Engineer: How does a small helical binder cover an oily patch ringed by charges and exposed backbone, without stranding polar groups away from water? The site is on a sterol carrier protein from Roseobacteraceae.

The target sequence: MTKPTLEEMTAEMRKRVGEDSGFGHTVKFNFGDDGVIFIDAKNVPHVVSNEDNDAETIVNIKFGDFCKISDGSKDPTEAFMAGRMTIDGNVDAGWKLGSIIGPDRA

The starting binder, our first template: SELDKEIERLAKELERRMKKLAKKKGIPEEEVEEIFENNLNIDSEDGGWGAVFVLNYLKKLMKDADPEEQEELFRLFRKFYRKWKERRRQ

In silico complex, binder last:
């Protein structure tokens, strides 16, 4: 129930993504003042870091909402409809994203 | 079941409207079909991320549509999504 730090959540995403997921894209979760989680799953080994790199897909969301989505307590679609999340870029991998970072990925 | 029939009806109407908008932009209707099938055939294991990308695509597709049409389409999507979630809980 304790909210993870950015570093803890980044380590969790690194575990979920693994070294070669087959995802084939780059994505950045932009938390504004709280930083970013950048995922390069286009190259092997995959990189998950807090460096503010460019990515094919950028998901803008507050860190707290991201954590709730990541543990399954918040629905990302409902967050999107409520204006709590925006997405920049156009990557046909949305359904794959949940399979590599969703709460059931561990 | 009646829930499954309602979901199918809403999905067909949503897809039909998205194809109409895609045609205006010169986008092949196969692209719409693929996005809809790929992102709405995903079980609960995706955490709901598939529907985010369908909705994001819909927003892009209707960017230049008038506000009344935009609102109608978002209402249709919300209705569809609520029914789809209801089935998953059953």
């Amino acid at each position: 129930m304790t909210k993870p730090t950015l570093e803890e959540m980044t380590a969790e995403m690194r575990k979920r993504v693994g070294e070669d997921s087959g995802f084939g894209h780059t994505v950045k979760f932009n938390f504004g003042d709280d930083g970013v989680i950048f995922i390069d799953a286009k190259n092997v080994p995959h990189v998950v870091s807090n460096e503010d790199n460019d990515a094919e897909t950028i998901v803008n969301i507050k860190f707290g909402d991201f954590c709730k989505i990541s543990d399954g307590s918040k629905d990302p679609t409902e967050a999107f409809m409520a204006g709590r999340m925006t997405i920049d870029g156009n990557v046909d991998a949305g359904w794959k994203l949940g399979s590599i970072i969703g709460p059931d990925r561990a | 079941s009646e829930l499954d029939k309602e979901i199918e009806r809403l999905a067909k109407e949503l897809e039909r409207r998205m194809k109409k908008l895609a045609k205006k932009k010169g986008i092949p209707e196969e692209e719409v079909e693929e996005i809809f099938e790929n992102n709405l055939n995903i079980d609960s294991e995706d955490g709901g991320w598939g529907a985010v990308f369908v909705l994001n695509y819909l927003k892009k597709l209707m960017k230049d549509a008038d506000p009344e049409e935009q609102e109608e389409l978002f209402r249709l999507f919300r209705k569809f999504y609520r029914k789809w979630k209801e089935r998953r809980r059953q």

Analyst: Every structure and binding outcome here is computed by a model, not measured.

Engineer: The first trial makes Trp49Leu, Leu55Arg and Lys59Glu. Trp49 sits among target Ile69, Pro76, Met85, Leu97 and Ile101, while Leu55 and Lys59 touch target Phe80. What happens?

Analyst: Predicted affinity falls sharply, and no reliable pose emerges. Shrinking the indole and adding charge beside oily residues could both contribute.

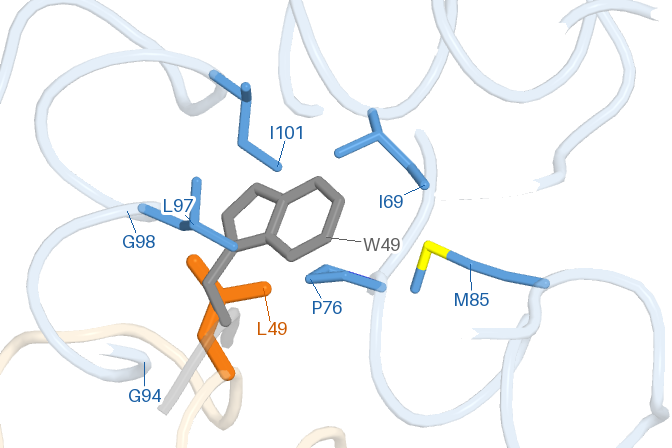
Trp49Leu near target Ile69, Met85 and Leu97; close-ups show old side chains gray, new ones orange and target residues blue. These views use one predicted model apiece and draw its polar contacts as dashes; the text goes by what most predictions agree on, which may be fewer bonds.

Engineer: What about Val54Ile? That valine, in the binder's third helix, has no steady target contact.

Analyst: Predicted affinity rises, so Ile54 enters the template. It makes no steady contact either, but binder Asn41 and Ser44 now meet target Trp95, and Asn38 gains a backbone hydrogen bond to target Gly94. The effect seems indirect, perhaps through internal packing.

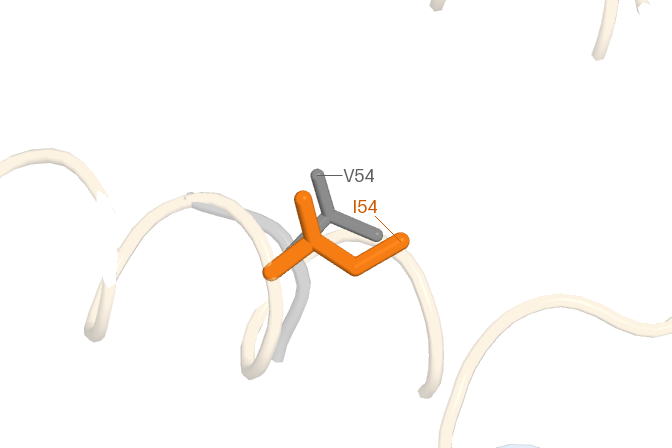
Val54Ile, with no target residue close enough to draw.

Engineer: Glu34Ser, Glu37Leu and Asn38Phe, in the second helix? Glu34 has no steady partner, Glu37 grazes target Trp95, and Asn38 hydrogen-bonds to target Asp92 and the backbone beyond.

Analyst: The set is predicted to be deleterious. Phe38 lies against Trp95, but Asn38's hydrogen bonds disappear, as does binder Asn39's bond to target Gly94. This edge may prefer polar partners.

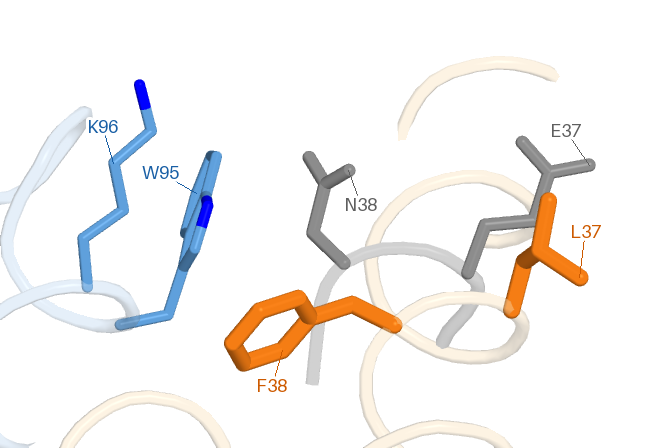
Asn38Phe and Glu37Leu near target Trp95 and Lys96, with the old binder superimposed on the new pose.

Engineer: And Asp46Phe? This loop aspartate rests on target Trp95 and Gly98.

Analyst: Predicted affinity is lower. Phe46 finds no steady partner, and binder Ser44 loses hold of target Trp95 and Ser99. Apparently this loop doesn't present the ring to the surface.

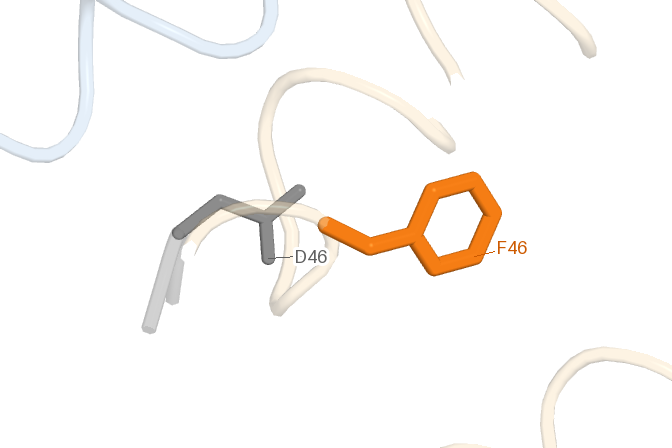
Asp46Phe, with the old binder superimposed on the new pose and no target residue within drawing range.

Engineer: Next come Glu37His, Trp49Tyr and Asn56Tyr. Glu37 skims target Trp95, Trp49 fills its hydrophobic pocket, and Asn56 touches target Phe80.

Analyst: Predicted affinity falls steeply. The pose shifts, and although Tyr56 adds target Ile87 and Val91, Tyr49 keeps only Ile69, Pro76 and Gly98. An underfilled pocket is plausible, though the changes aren't separable.

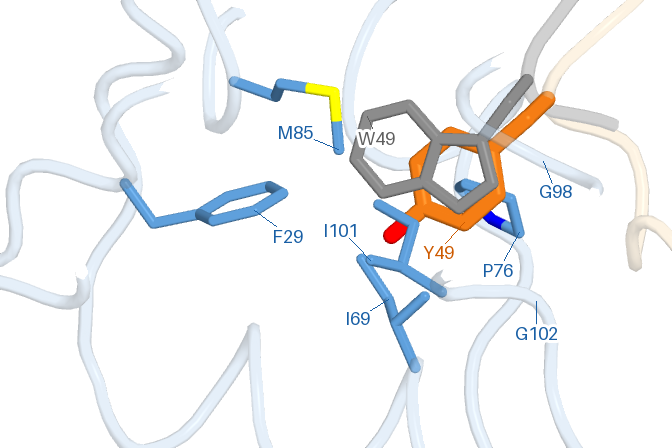
Trp49Tyr amid target Ile69, Pro76, Met85 and Gly98.

Engineer: How do Glu45Ala, Trp49Phe and Val52Phe fare? Glu45 brushes target Gly98 and Ser99, Trp49 occupies the pocket, and Val52 meets target Pro76, Thr77 and Phe80.

Analyst: They are predicted to be strongly deleterious, with no trustworthy pose. Phenylalanine may be too small at 49 and too bulky at 52.

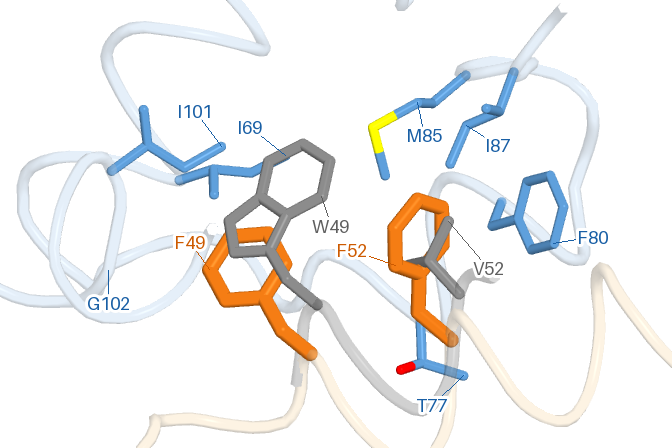
Trp49Phe and Val52Phe near target Ile69, Phe80 and Met85.

Engineer: Consider Phe53Tyr, Leu55Met and Tyr81Phe. Phe53 contacts target Ile87, Val91 and Leu97, Leu55 covers target Phe80 and Met81, and Tyr81 hydrogen-bonds to target Asp75.

Analyst: Predicted affinity is much lower. Met55 keeps leucine's partners, but Tyr53 trades its packing for a hydrogen bond to Val91's backbone, and Phe81 loses Asp75. Adding one hydroxyl and removing the other may both be costly.

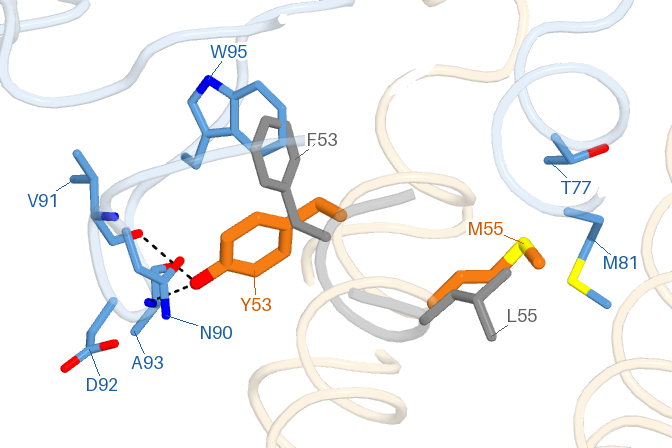
Phe53Tyr and Leu55Met near target Met81, Val91 and Trp95.

Engineer: What of Asn38Tyr alone? Asn38 bonds to target Asp92, Ala93 and Gly94.

Analyst: Predicted affinity falls a long way. Tyr38 only grazes target Trp95, the hydrogen bonds vanish, and binder Asn41 and Ser44 lose Trp95. As with phenylalanine, a ring seems too large to nestle against this turn.

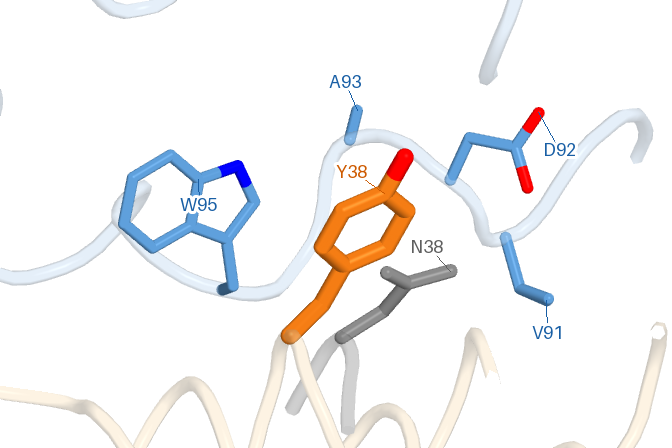
Asn38Tyr beside target Asp92, Ala93 and Trp95.

Engineer: Then Phe53Lys with Arg88Lys? Phe53 lies on the patch around target Ile87, and Arg88 forms a salt bridge with target Asp75.

Analyst: The pair is predicted to be deleterious. Lys53 reaches target Trp95's backbone but abandons Ile87 and Leu97, while Lys88 loses the bridge. Either loss could matter.

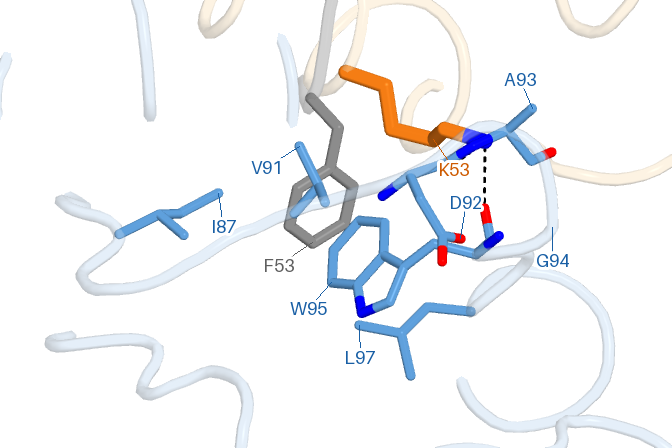
Phe53Lys near target Ile87, Val91 and Trp95.

Engineer: Now Glu45Pro and Leu55Ala. Glu45 just reaches target Gly98 and Ser99, and Leu55 leans on target Phe80 and Met81.

Analyst: Predicted affinity is higher, and both join the template. Pro45 settles against target Ser99 and Asp104. Ala55 retains Phe80, while binder Phe74 picks up Met81 and Arg78 pairs with target Glu78. Proline may stiffen the loop while removing a charge near Asp104, but neither change is isolated.

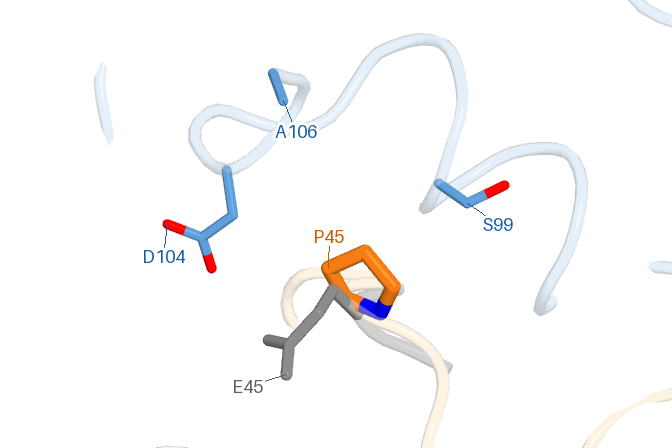
Glu45Pro beside target Ser99 and Asp104.

Engineer: What follows from Asn41Asp, Pro45Asp and Gly47Ser? Asn41 touches target Trp95, Pro45 meets target Ser99 and Asp104, and Gly47 skims target Pro76.

Analyst: Predicted affinity falls heavily. Neither aspartate holds a contact, Ser47 makes only glancing ones, and binder Ser44 and Asp46 lose Trp95. Extra negative charge probably suits a surface bearing Asp92 and Asp104 poorly.

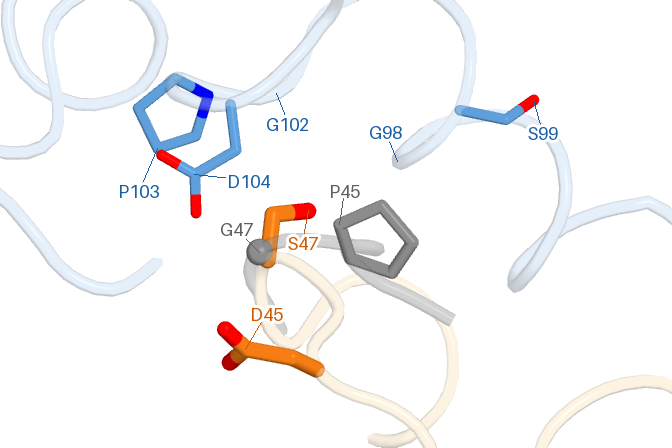
Pro45Asp and Gly47Ser near target Ser99, Pro103 and Asp104.

Engineer: And Phe53Tyr with Ala55Leu? Phe53 contacts target Ile87, Val91, Gly94 and Leu97, and Ala55 touches target Phe80.

Analyst: Predicted affinity is far lower. Leu55 regains target Met81, but Tyr53 loses Leu97. Both designs with Tyr53 suffer, suggesting that its hydroxyl is awkward to bury here.

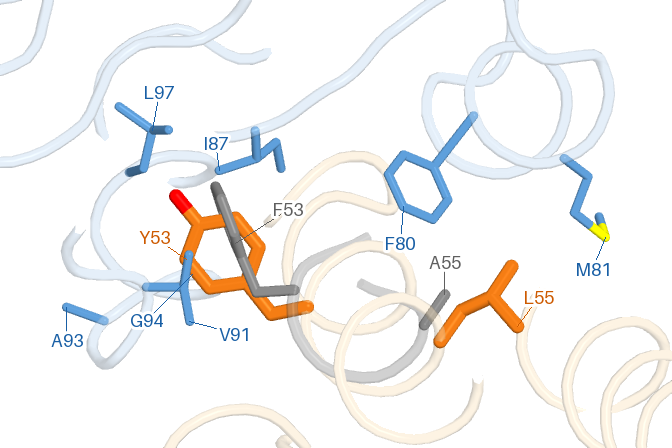
Phe53Tyr and Ala55Leu near target Phe80, Ile87 and Val91.

Engineer: Take Asp46Phe, Ala51Leu and Phe53Ala together. Asp46 rests on target Trp95 and Gly98, Ala51 on target Thr77, and Phe53 on the Ile87 patch.

Analyst: The combination is predicted to be beneficial and becomes the template. Leu51 keeps Thr77, and Ala53 touches only target Val91. Phe46 spreads over target Trp95, Gly98, Ser99 and Pro103, while the backbones of binder Pro45 and Gly47 hydrogen-bond to target Asp104. Asp46Phe alone was unfavorable earlier, so context seems to matter: Pro45 or the smaller Ala53 may let the ring land.

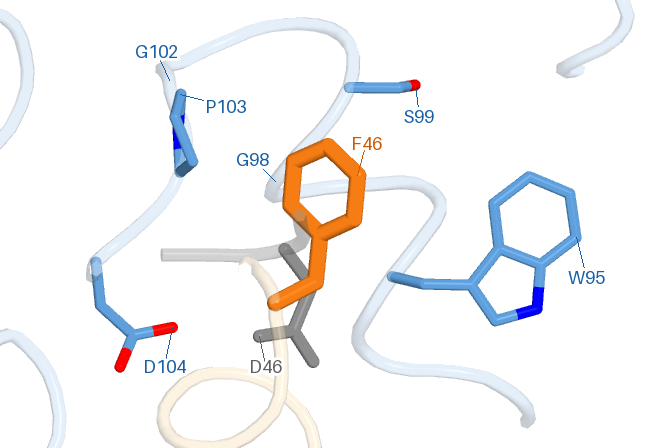
Asp46Phe among target Trp95, Gly98, Ser99 and Pro103.

Engineer: How about Asn39Lys, Ala53His and Phe77Leu? Asn39 bonds to the backbone of target Asp92 and Gly94, Ala53 touches target Val91, and Phe77 meets target Met81.

Analyst: They are predicted to be severely deleterious, leaving the pose uncertain. Losing the amide's hydrogen bonds or putting a polar ring at 53 might explain it.

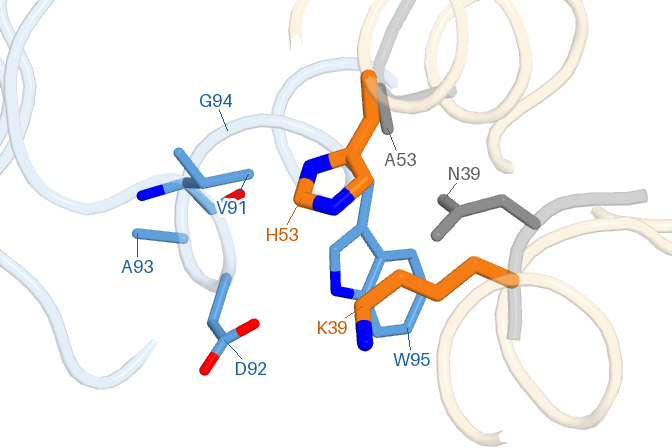
Ala53His and Asn39Lys near target Val91, Asp92 and Gly94.

Engineer: And Ala55Leu by itself, where alanine touches target Phe80?

Analyst: It is predicted to be neutral, so Ala55 stays. Leucine adds target Met81 to no evident advantage. That tolerance hints that Pro45 and Tyr53 drove the earlier paired results, though those templates differed.

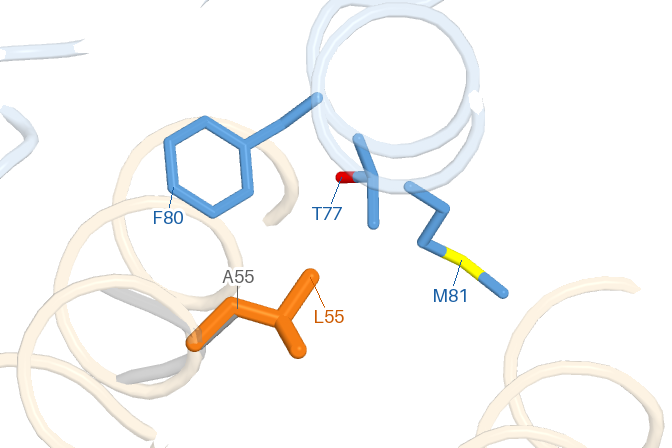
Ala55Leu beside target Thr77, Phe80 and Met81.

Engineer: What about Phe46His, Phe77Trp and Arg78Phe? Phe46 covers target Trp95, Gly98, Ser99 and Pro103, and the other two contact target Met81.

Analyst: Predicted affinity falls. His46 loses Ser99, both new aromatics at 77 and 78 keep Met81, and binder Lys60 loses its bond to target Asn90. Histidine may be too polar, but these modest differences don't settle the cause.

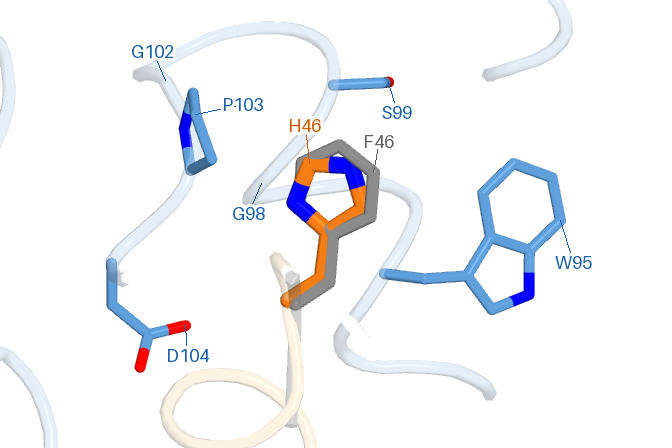
Phe46His near target Trp95, Gly98 and Pro103.

Engineer: Which design comes out best?

Analyst: The one carrying Glu45Pro, Asp46Phe, Ala51Leu, Phe53Ala, Val54Ile and Leu55Ala. Its predicted affinity is far higher than the starting binder's, and its interface is confidently modelled.

Its sequence: SELDKEIERLAKELERRMKKLAKKKGIPEEEVEEIFENNLNIDSPFGGWGLVAIANYLKKLMKDADPEEQEELFRLFRKFYRKWKERRRQ

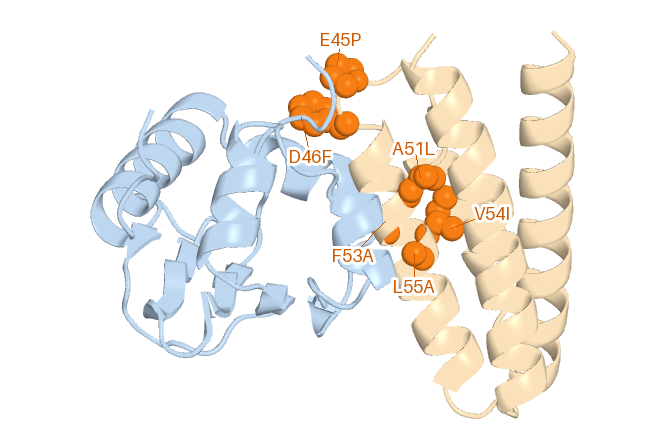
The final complex, with the target pale blue, the binder pale orange and side chains differing from the start as orange spheres.

Engineer: So what does this target want from a binder?

Analyst: The predictions favor a hydrophobic center, with binder Trp49 among target Ile69, Pro76, Met85, Leu97 and Ile101, and a compact Val52 against target Phe80. Every replacement of Trp49 fares badly, though always alongside other changes. In the loop, they favor Pro45 and, in this setting, Phe46 over target Trp95, with nearby backbone bonding to target Asp104. Position 53 does best nonpolar, Ile54 helps without a direct contact, and 55 accepts alanine or leucine.

Around the rim, the favored design keeps polar partners: binder Asn39 and Lys60 for the target loop from Gly89 to Gly94, Tyr81 for target Asp75, and Arg88 for target Asp104. The predictions discourage rings at 38 and, less certainly because the changes come in groups, smaller residues at 49, polar side chains at 53, and new acids at 41 and 45.